Changing a nanobody against a bacterial GIY-YIG protein

The target is a bacterial GIY-YIG domain-containing protein, or possibly one domain of it: MLMAFYVYIMANRRNGTLYIGSTDDLARRVFEHQSQVRGFTAKYGCTMLVWFERHETRESALIRERRLKEWLRSWKLMLIEESNPDWRDLGSDFLG

The starting nanobody, numbered sequentially along its chain, is: QVQLVETGGGLVQPGGSLRLSCTASGFTGKLGTETWYRQAPGKQRELVAVIFVSLGYTNYTDSVRGRFTISRDNTKNMVYLQMNSLKPEDTAVYYCNVPYVASWGQGTQVTVSS

The predicted pose of the binder on its target:
């Protein structure tokens, strides 16, 4: 049985409001964020998947998520732009 | 599998310099970022500096900007933190961190005494 865990960042626009989470099912979780009428991502429109990172254990993903939430905003922006300088919605490629 | 070893700490006078090293042995994946943290007695661990390995971008917390420089030697798989103009407030145990490594190393003690 192959298990994968993800840490991810959702955004509402380039240089916008960020949401950081982790999940064992990235496609479902991104869909849930895009479909929700309540909660943080619905309130701020954080419907674009702008960054993610695959982890082999739940513990590794949870620790990475916690550490990234503590990062300065400017560091989070650099993290996104290193791999996704155009702030493309990666959800369309991943769900595709 | 990945082992982080911090070295280079010591006792210095205010205004002095130290160079810390972080070795990430056993790593076989994408490094991504390498980050330095520090923890002073009785305080929470805090961010110090980050290097984004692929493009070489760096960033710092405000208290060290202009005094500390993070760099990486790709040939030796080592990350350095050059600390100049040290102040007593920089006294702490310094730790490095990379993605996928859940535990902290033992760190390296930096003591700046007036």

All structures and effects described here are computed predictions, and none has been confirmed by experiment.

What happens when the binder's CDR3 loop takes the change Ala102→Ile? Computed binding goes up from the starting design. Alanine rests against the target's Ile63, while isoleucine also reaches Glu59 and Ser60 on the same helix and keeps the backbone hydrogen bond to Arg67. The larger nonpolar side chain probably helps by covering more of that helix. This mutant becomes the reference, the best design so far, on which the next change is made.

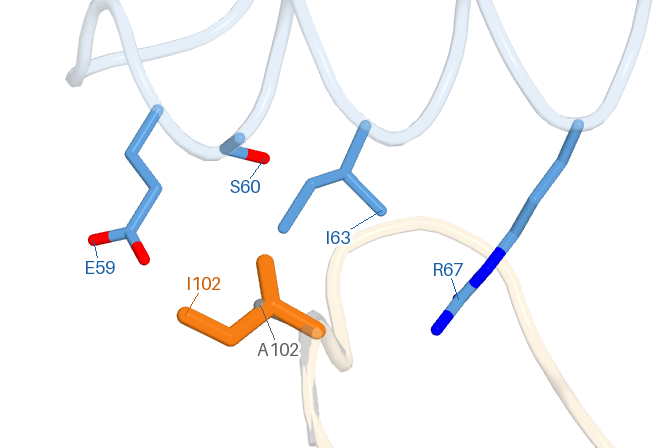
Ala102→Ile, with the old side chain in gray, the new one in orange, and target residues Glu59, Ser60, Ile63 and Arg67 in blue. Throughout, dashed lines are the polar contacts of just the one model drawn; the description keeps to bonds found in a majority of the models.

How does Gly32→Val in CDR1 compare with that reference? Computed binding stays about level. Glycine only grazes the target's Glu82, and valine comes near Glu53 and Leu79 as well without settling against anything. The added bulk seems to bury too little surface to matter, and Gly32 stays.

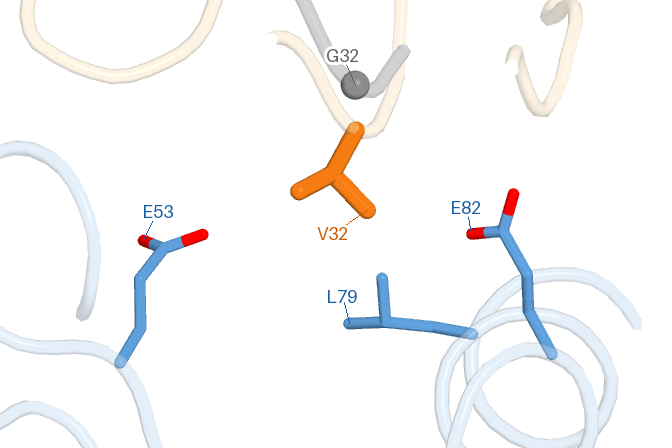
Gly32→Val near target residues Glu53, Leu79 and Glu82.

What does Pro99→Gly do in CDR3? Computed binding goes down sharply. Proline lies against the target's Arg64, whereas glycine makes no lasting contact. Elsewhere, the binder's Leu55 gains a backbone hydrogen bond to Glu82, and its Asn59 loses a hydrogen bond to Ser74. Glycine offers no side chain and loosens a backbone, and either could explain the drop. Pro99 is kept.

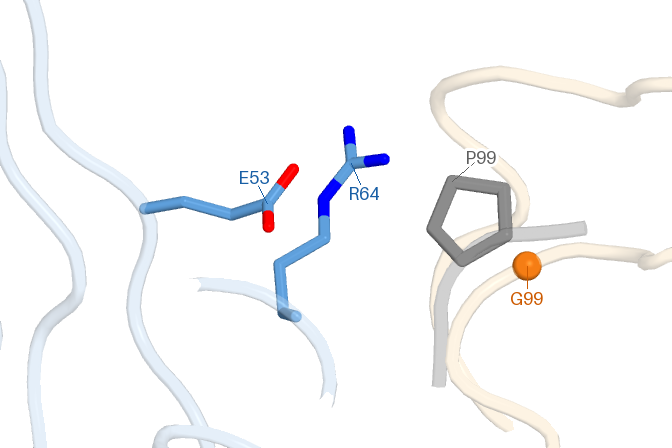
Pro99→Gly beside target residues Glu53 and Arg64.

And Val101→Ser, further along the same loop? Here computed binding goes up. Both residues hydrogen-bond to the target's Arg67 through the backbone, so the differences lie elsewhere. The binder's Thr35 now meets Trp71, while its Asn59 loses the bond to Ser74, its Tyr100 leaves Glu53, and its Ile102 loses the backbone bond to Arg67. These mixed shifts do not clearly account for the gain. Ser101 joins Ile102 in the reference.

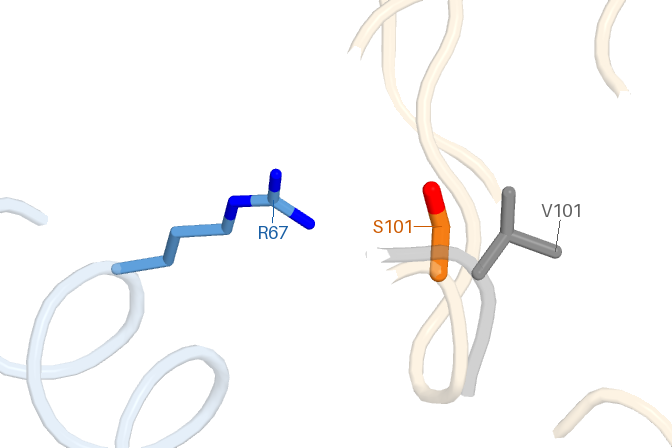
Val101→Ser beside the target's Arg67.

With Ser101 in place, what is the effect of Pro99→Gly? Computed binding again goes down steeply. The contact with the target's Arg64 disappears, the binder's Thr35 comes off Trp71, and its Asn97 and Trp104 stop pressing against Arg67. New contacts from the binder's Tyr57 to Glu82 and Tyr100 to Glu53 do not compensate. The same result in both backgrounds suggests that position 99 helps seat the loop, and the reference keeps its proline.

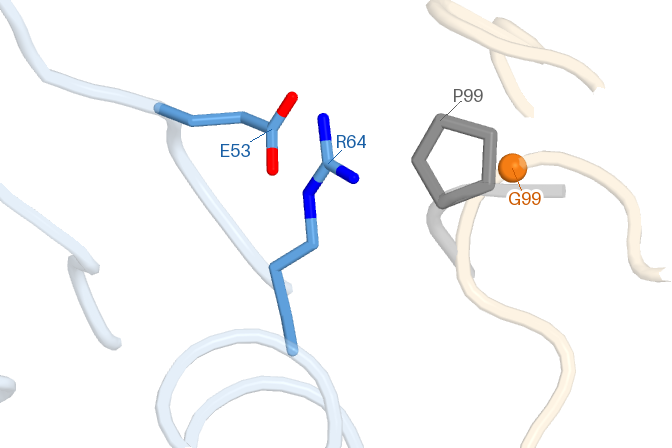
Pro99→Gly in the Ser101 background, with target residues Glu53 and Arg64.

What comes of combining Val50→Ser and Leu55→Phe in CDR2 with Tyr100→Asp and Ser103→Gly in CDR3? Computed binding goes down a long way, and the mutant cannot be placed reliably on the target. In the reference, Val50 sits against the target's Trp71 and Trp75, Leu55 against Glu82 and Tyr100 against His55, while Ser103 just brushes Arg67. A small polar serine facing tryptophans is a plausible liability, but no single change can be blamed, and none is kept.

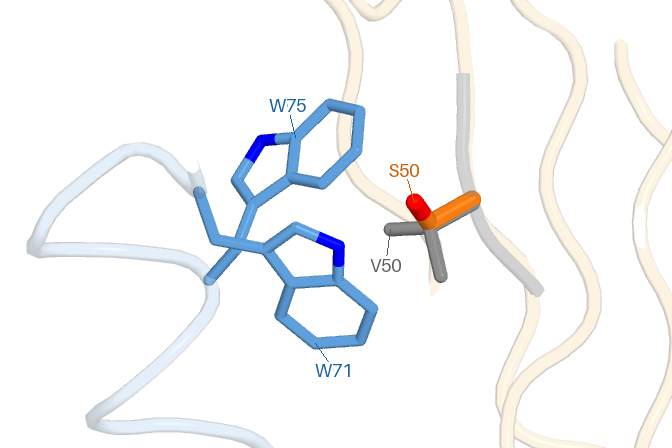
Val50→Ser with target residues Trp71 and Trp75, the mutant overlaid on the reference's pose.

What about Ile102→Ala, which restores the starting residue? Computed binding goes down heavily. Isoleucine covers the target's Glu59, Ser60 and Ile63, whereas alanine only skims Glu59, Ile63 and Arg67. This agrees with the first mutant and suggests that the site needs enough side chain to span that stretch of helix. Ile102 remains.

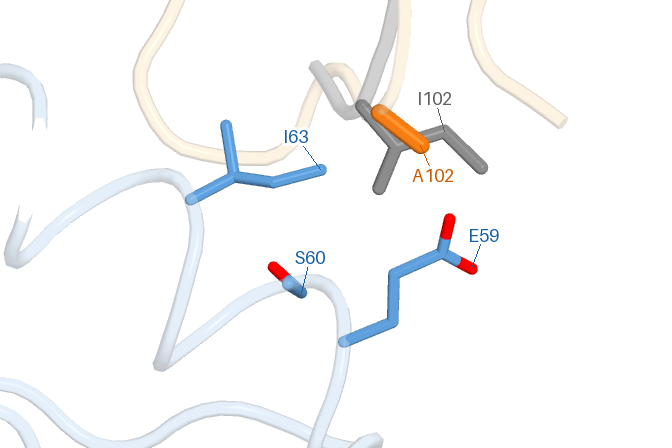
Ile102→Ala against target residues Glu59, Ser60 and Ile63.

How does the design respond to Phe52→Leu in CDR2? Computed binding goes down by a wide margin, with no dependable placement for the mutant. Phenylalanine nestles among the target's Trp71, Met78, Leu79 and Glu82, a largely nonpolar patch. Leucine is also hydrophobic, but it is smaller and has no flat ring, so the likely lesson is that size and shape matter here too. Phe52 stays.

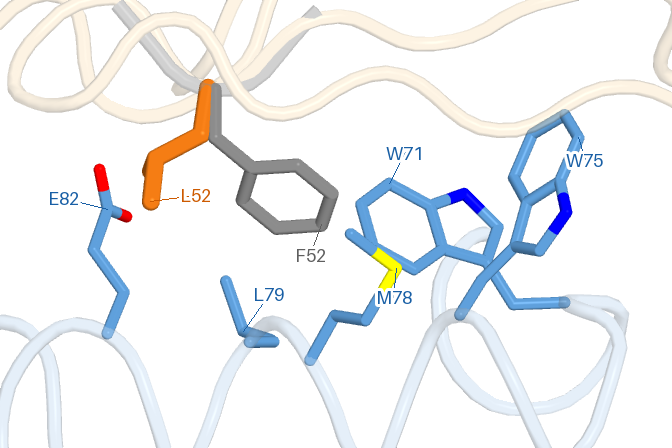
Phe52→Leu overlaid on the reference's pose, with target residues Trp71, Trp75, Met78, Leu79 and Glu82.

What does Val50→Trp do nearby? Computed binding goes down sharply, and the prediction settles on no trustworthy arrangement. Valine fits against the target's Trp71 and Trp75. Tryptophan is far bulkier and probably has no room there, though without a reliable structure a clash is only an inference. The reference retains Val50.

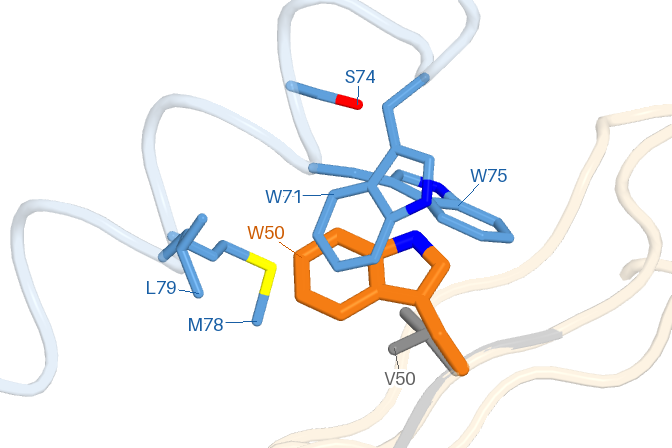
Val50→Trp overlaid on the reference's pose, with target residues Trp71, Ser74, Trp75, Met78 and Leu79.

What if Lys30→Arg and Gly32→Thr in CDR1 arrive together with Pro99→Gly and Ile102→Pro in CDR3? Computed binding goes down. Position 30 has no stable contact with either residue, while Thr32 forms new hydrogen bonds to the target's Glu53 and Arg64. Gly99 merely grazes Ile63, Arg64 and Arg67, and Pro102 holds Ile63 but gives up Glu59 and Ser60. The binder's Tyr57 gains Glu82 and its Tyr100 gains Ser60, while its Asn97 no longer leans on Arg67. Weaker CDR3 packing may outweigh the new bonds, but the effects cannot be separated. The reference is unchanged.

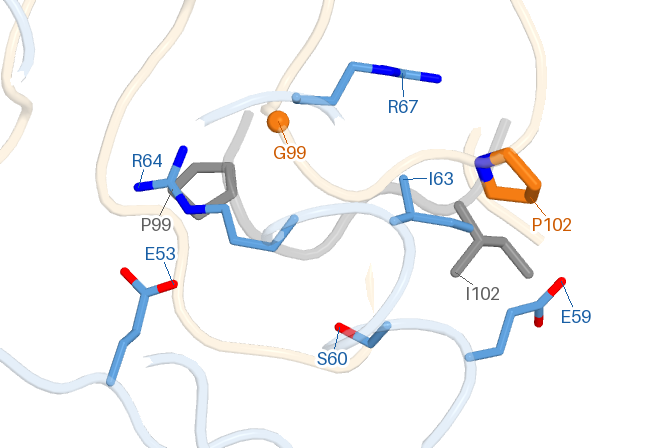
Ile102→Pro and Pro99→Gly, with target residues Glu53, Glu59, Ser60, Ile63, Arg64 and Arg67.

How does Pro99→Thr fare? Computed binding holds roughly steady. Threonine rests on the target's Arg64 as proline does. Hydrogen bonds to Arg67 are gained by the binder's Ser101 and Ile102 and lost by its Asn97, while its Trp104 leaves Arg67 and its Thr35 leaves Trp71. Set beside the glycine mutants, this suggests that a compact side chain touching Arg64 matters more than the proline ring itself. With nothing gained, Pro99 stays.

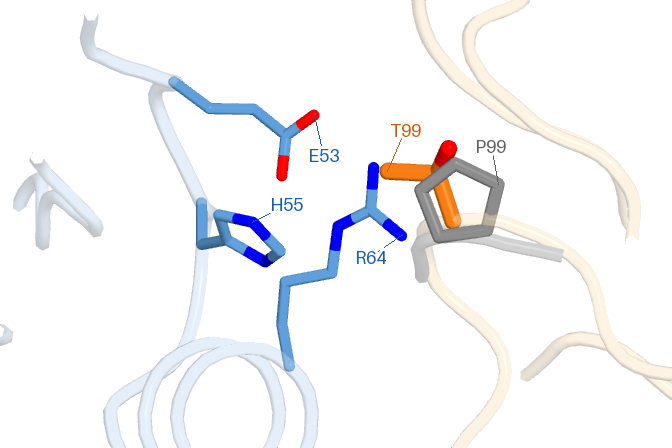
Pro99→Thr near target residues Glu53, His55 and Arg64.

What follows from Thr33→Asp in CDR1, Ser54→Arg and Tyr57→Trp in CDR2, and Tyr100→Ile in CDR3, all at once? Computed binding goes up. Asp33 keeps threonine's contact with the target's Trp71 and adds a salt bridge to Arg64, although it lies close to the similarly charged Glu53. Arg54 keeps the backbone hydrogen bond to Glu82, and now also lies against that residue and bonds to its backbone. Trp57 extends tyrosine's contact with Met78 to Glu81 and Glu82. Ile100 only brushes His55 and Ser60, where tyrosine sat firmly on His55. The charge pairing and broader helix coverage may both help, but credit belongs to the set, which is carried whole into the reference.

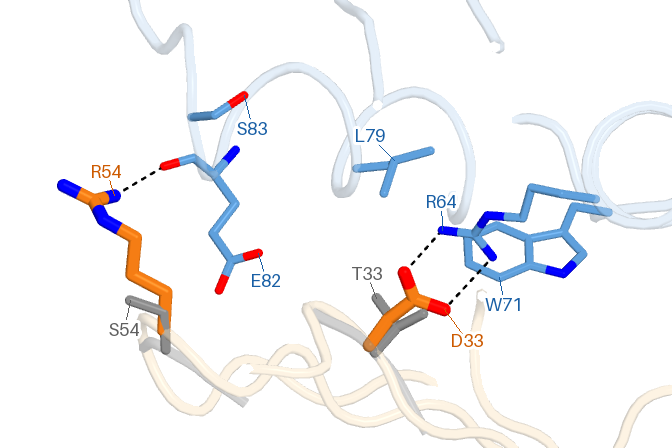
Thr33→Asp and Ser54→Arg, with target residues Arg64, Trp71, Leu79, Glu82 and Ser83.

What does Val50→Thr do to this reference? Computed binding goes down. Threonine has nearly valine's shape, with a hydroxyl in place of a methyl, and it keeps the target's Trp75 but loses Trp71. The binder's Asp33 also comes off Trp71 and its Ile102 off Ser60, while its Pro99 picks up Glu53. Together with the tryptophan mutant, this points to a site that prefers something both small and nonpolar. Val50 is kept.

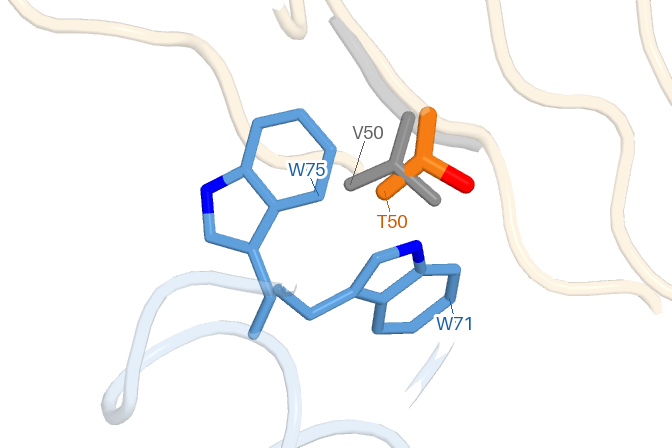
Val50→Thr against target residues Trp71 and Trp75.

And Leu55→His in CDR2? Computed binding hardly moves. Histidine, like leucine, lies against the target's Glu82 and hydrogen-bonds to it through the backbone. A backbone bond needs no particular side chain, which may be why such different residues serve similarly. Leu55 stays.

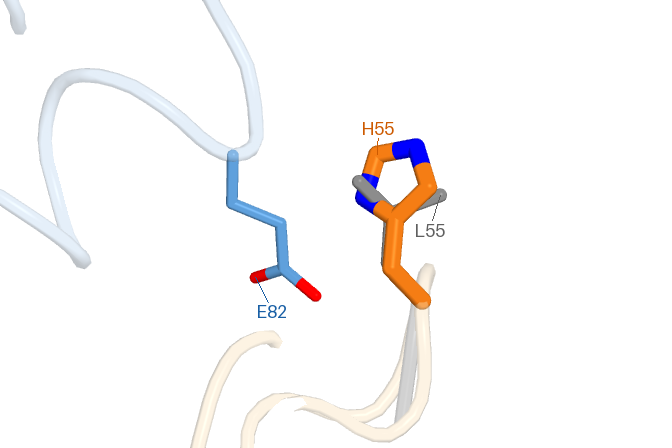
Leu55→His beside the target's Glu82.

What is the effect of Arg54→Lys next door? Computed binding is about the same. Lysine keeps the positive charge, the packing against the target's Glu82 and the bond from its own backbone, but loses arginine's hydrogen bond to the Glu82 backbone. That bond therefore seems to contribute little. The reference keeps Arg54.

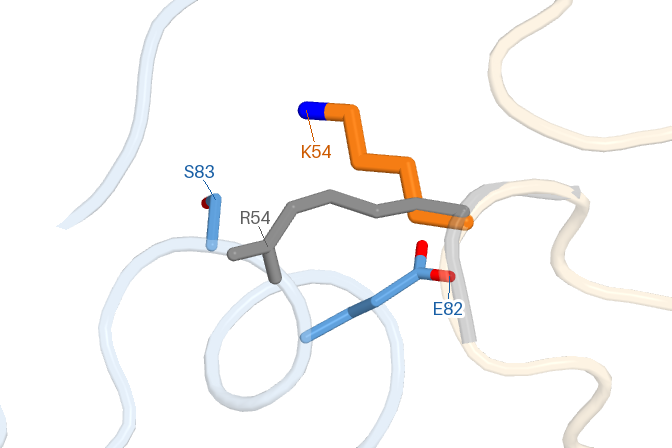
Arg54→Lys near target residues Glu82 and Ser83.

What does Ser103→Asp do in CDR3? Computed binding is essentially unchanged. Serine is only at the fringe of the target's Arg67, and aspartate makes no persistent contact, although the binder's Ser101 and Ile102 gain hydrogen bonds to that arginine. An opposite charge in the neighborhood is evidently no guarantee of a salt bridge. Ser103 stays.

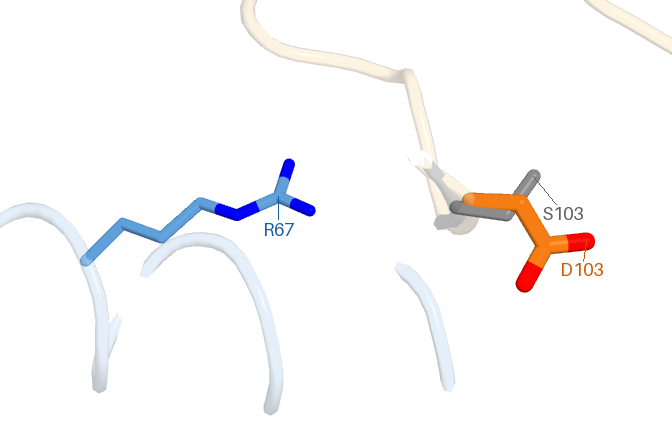
Ser103→Asp near the target's Arg67.

The best design overall carries Thr33→Asp, Ser54→Arg, Tyr57→Trp, Tyr100→Ile, Val101→Ser and Ala102→Ile. Its computed binding is far above that of the start, and its interface is predicted with confidence. Its sequence is: QVQLVETGGGLVQPGGSLRLSCTASGFTGKLGDETWYRQAPGKQRELVAVIFVRLGWTNYTDSVRGRFTISRDNTKNMVYLQMNSLKPEDTAVYYCNVPISISWGQGTQVTVSS

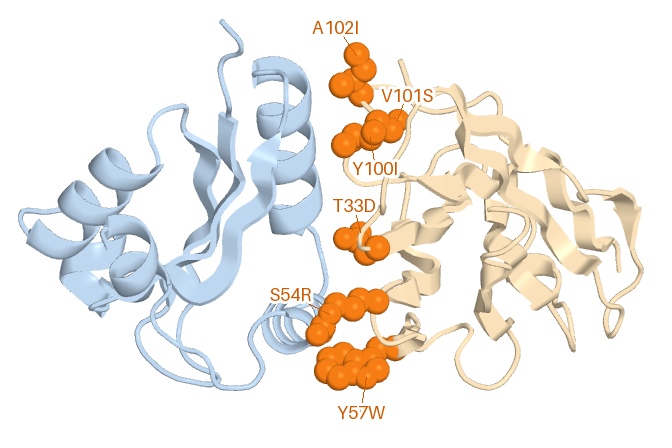
The whole final complex, with the target in pale blue, the binder in pale orange and the side chains that differ from the start as orange spheres.

The predictions favor a binder that fits closely over the target's Trp71, Trp75, Met78 and Leu79. That means a small nonpolar valine at binder position 50 and an aromatic phenylalanine at 52, with Leu47, Thr35, Tyr37 and Asn59 around them. On the target helix running from Glu59 to Arg67, they favor a sizable hydrophobic residue such as isoleucine at 102 and a compact proline or threonine at 99, while the binder's Asn97, Ser101 and Trp104 engage Arg67. Serine does better than valine at 101, for unclear reasons.

Aspartate at 33 facing the target's Arg64, a long basic residue at 54 by Glu82 and tryptophan at 57 over Met78 are favored as a group, along with isoleucine at 100. Binder positions 32, 55 and 103 tolerate the single changes tried. The predictions argue against glycine at 99, alanine at 102, leucine at 52, and a bulky or polar side chain at 50.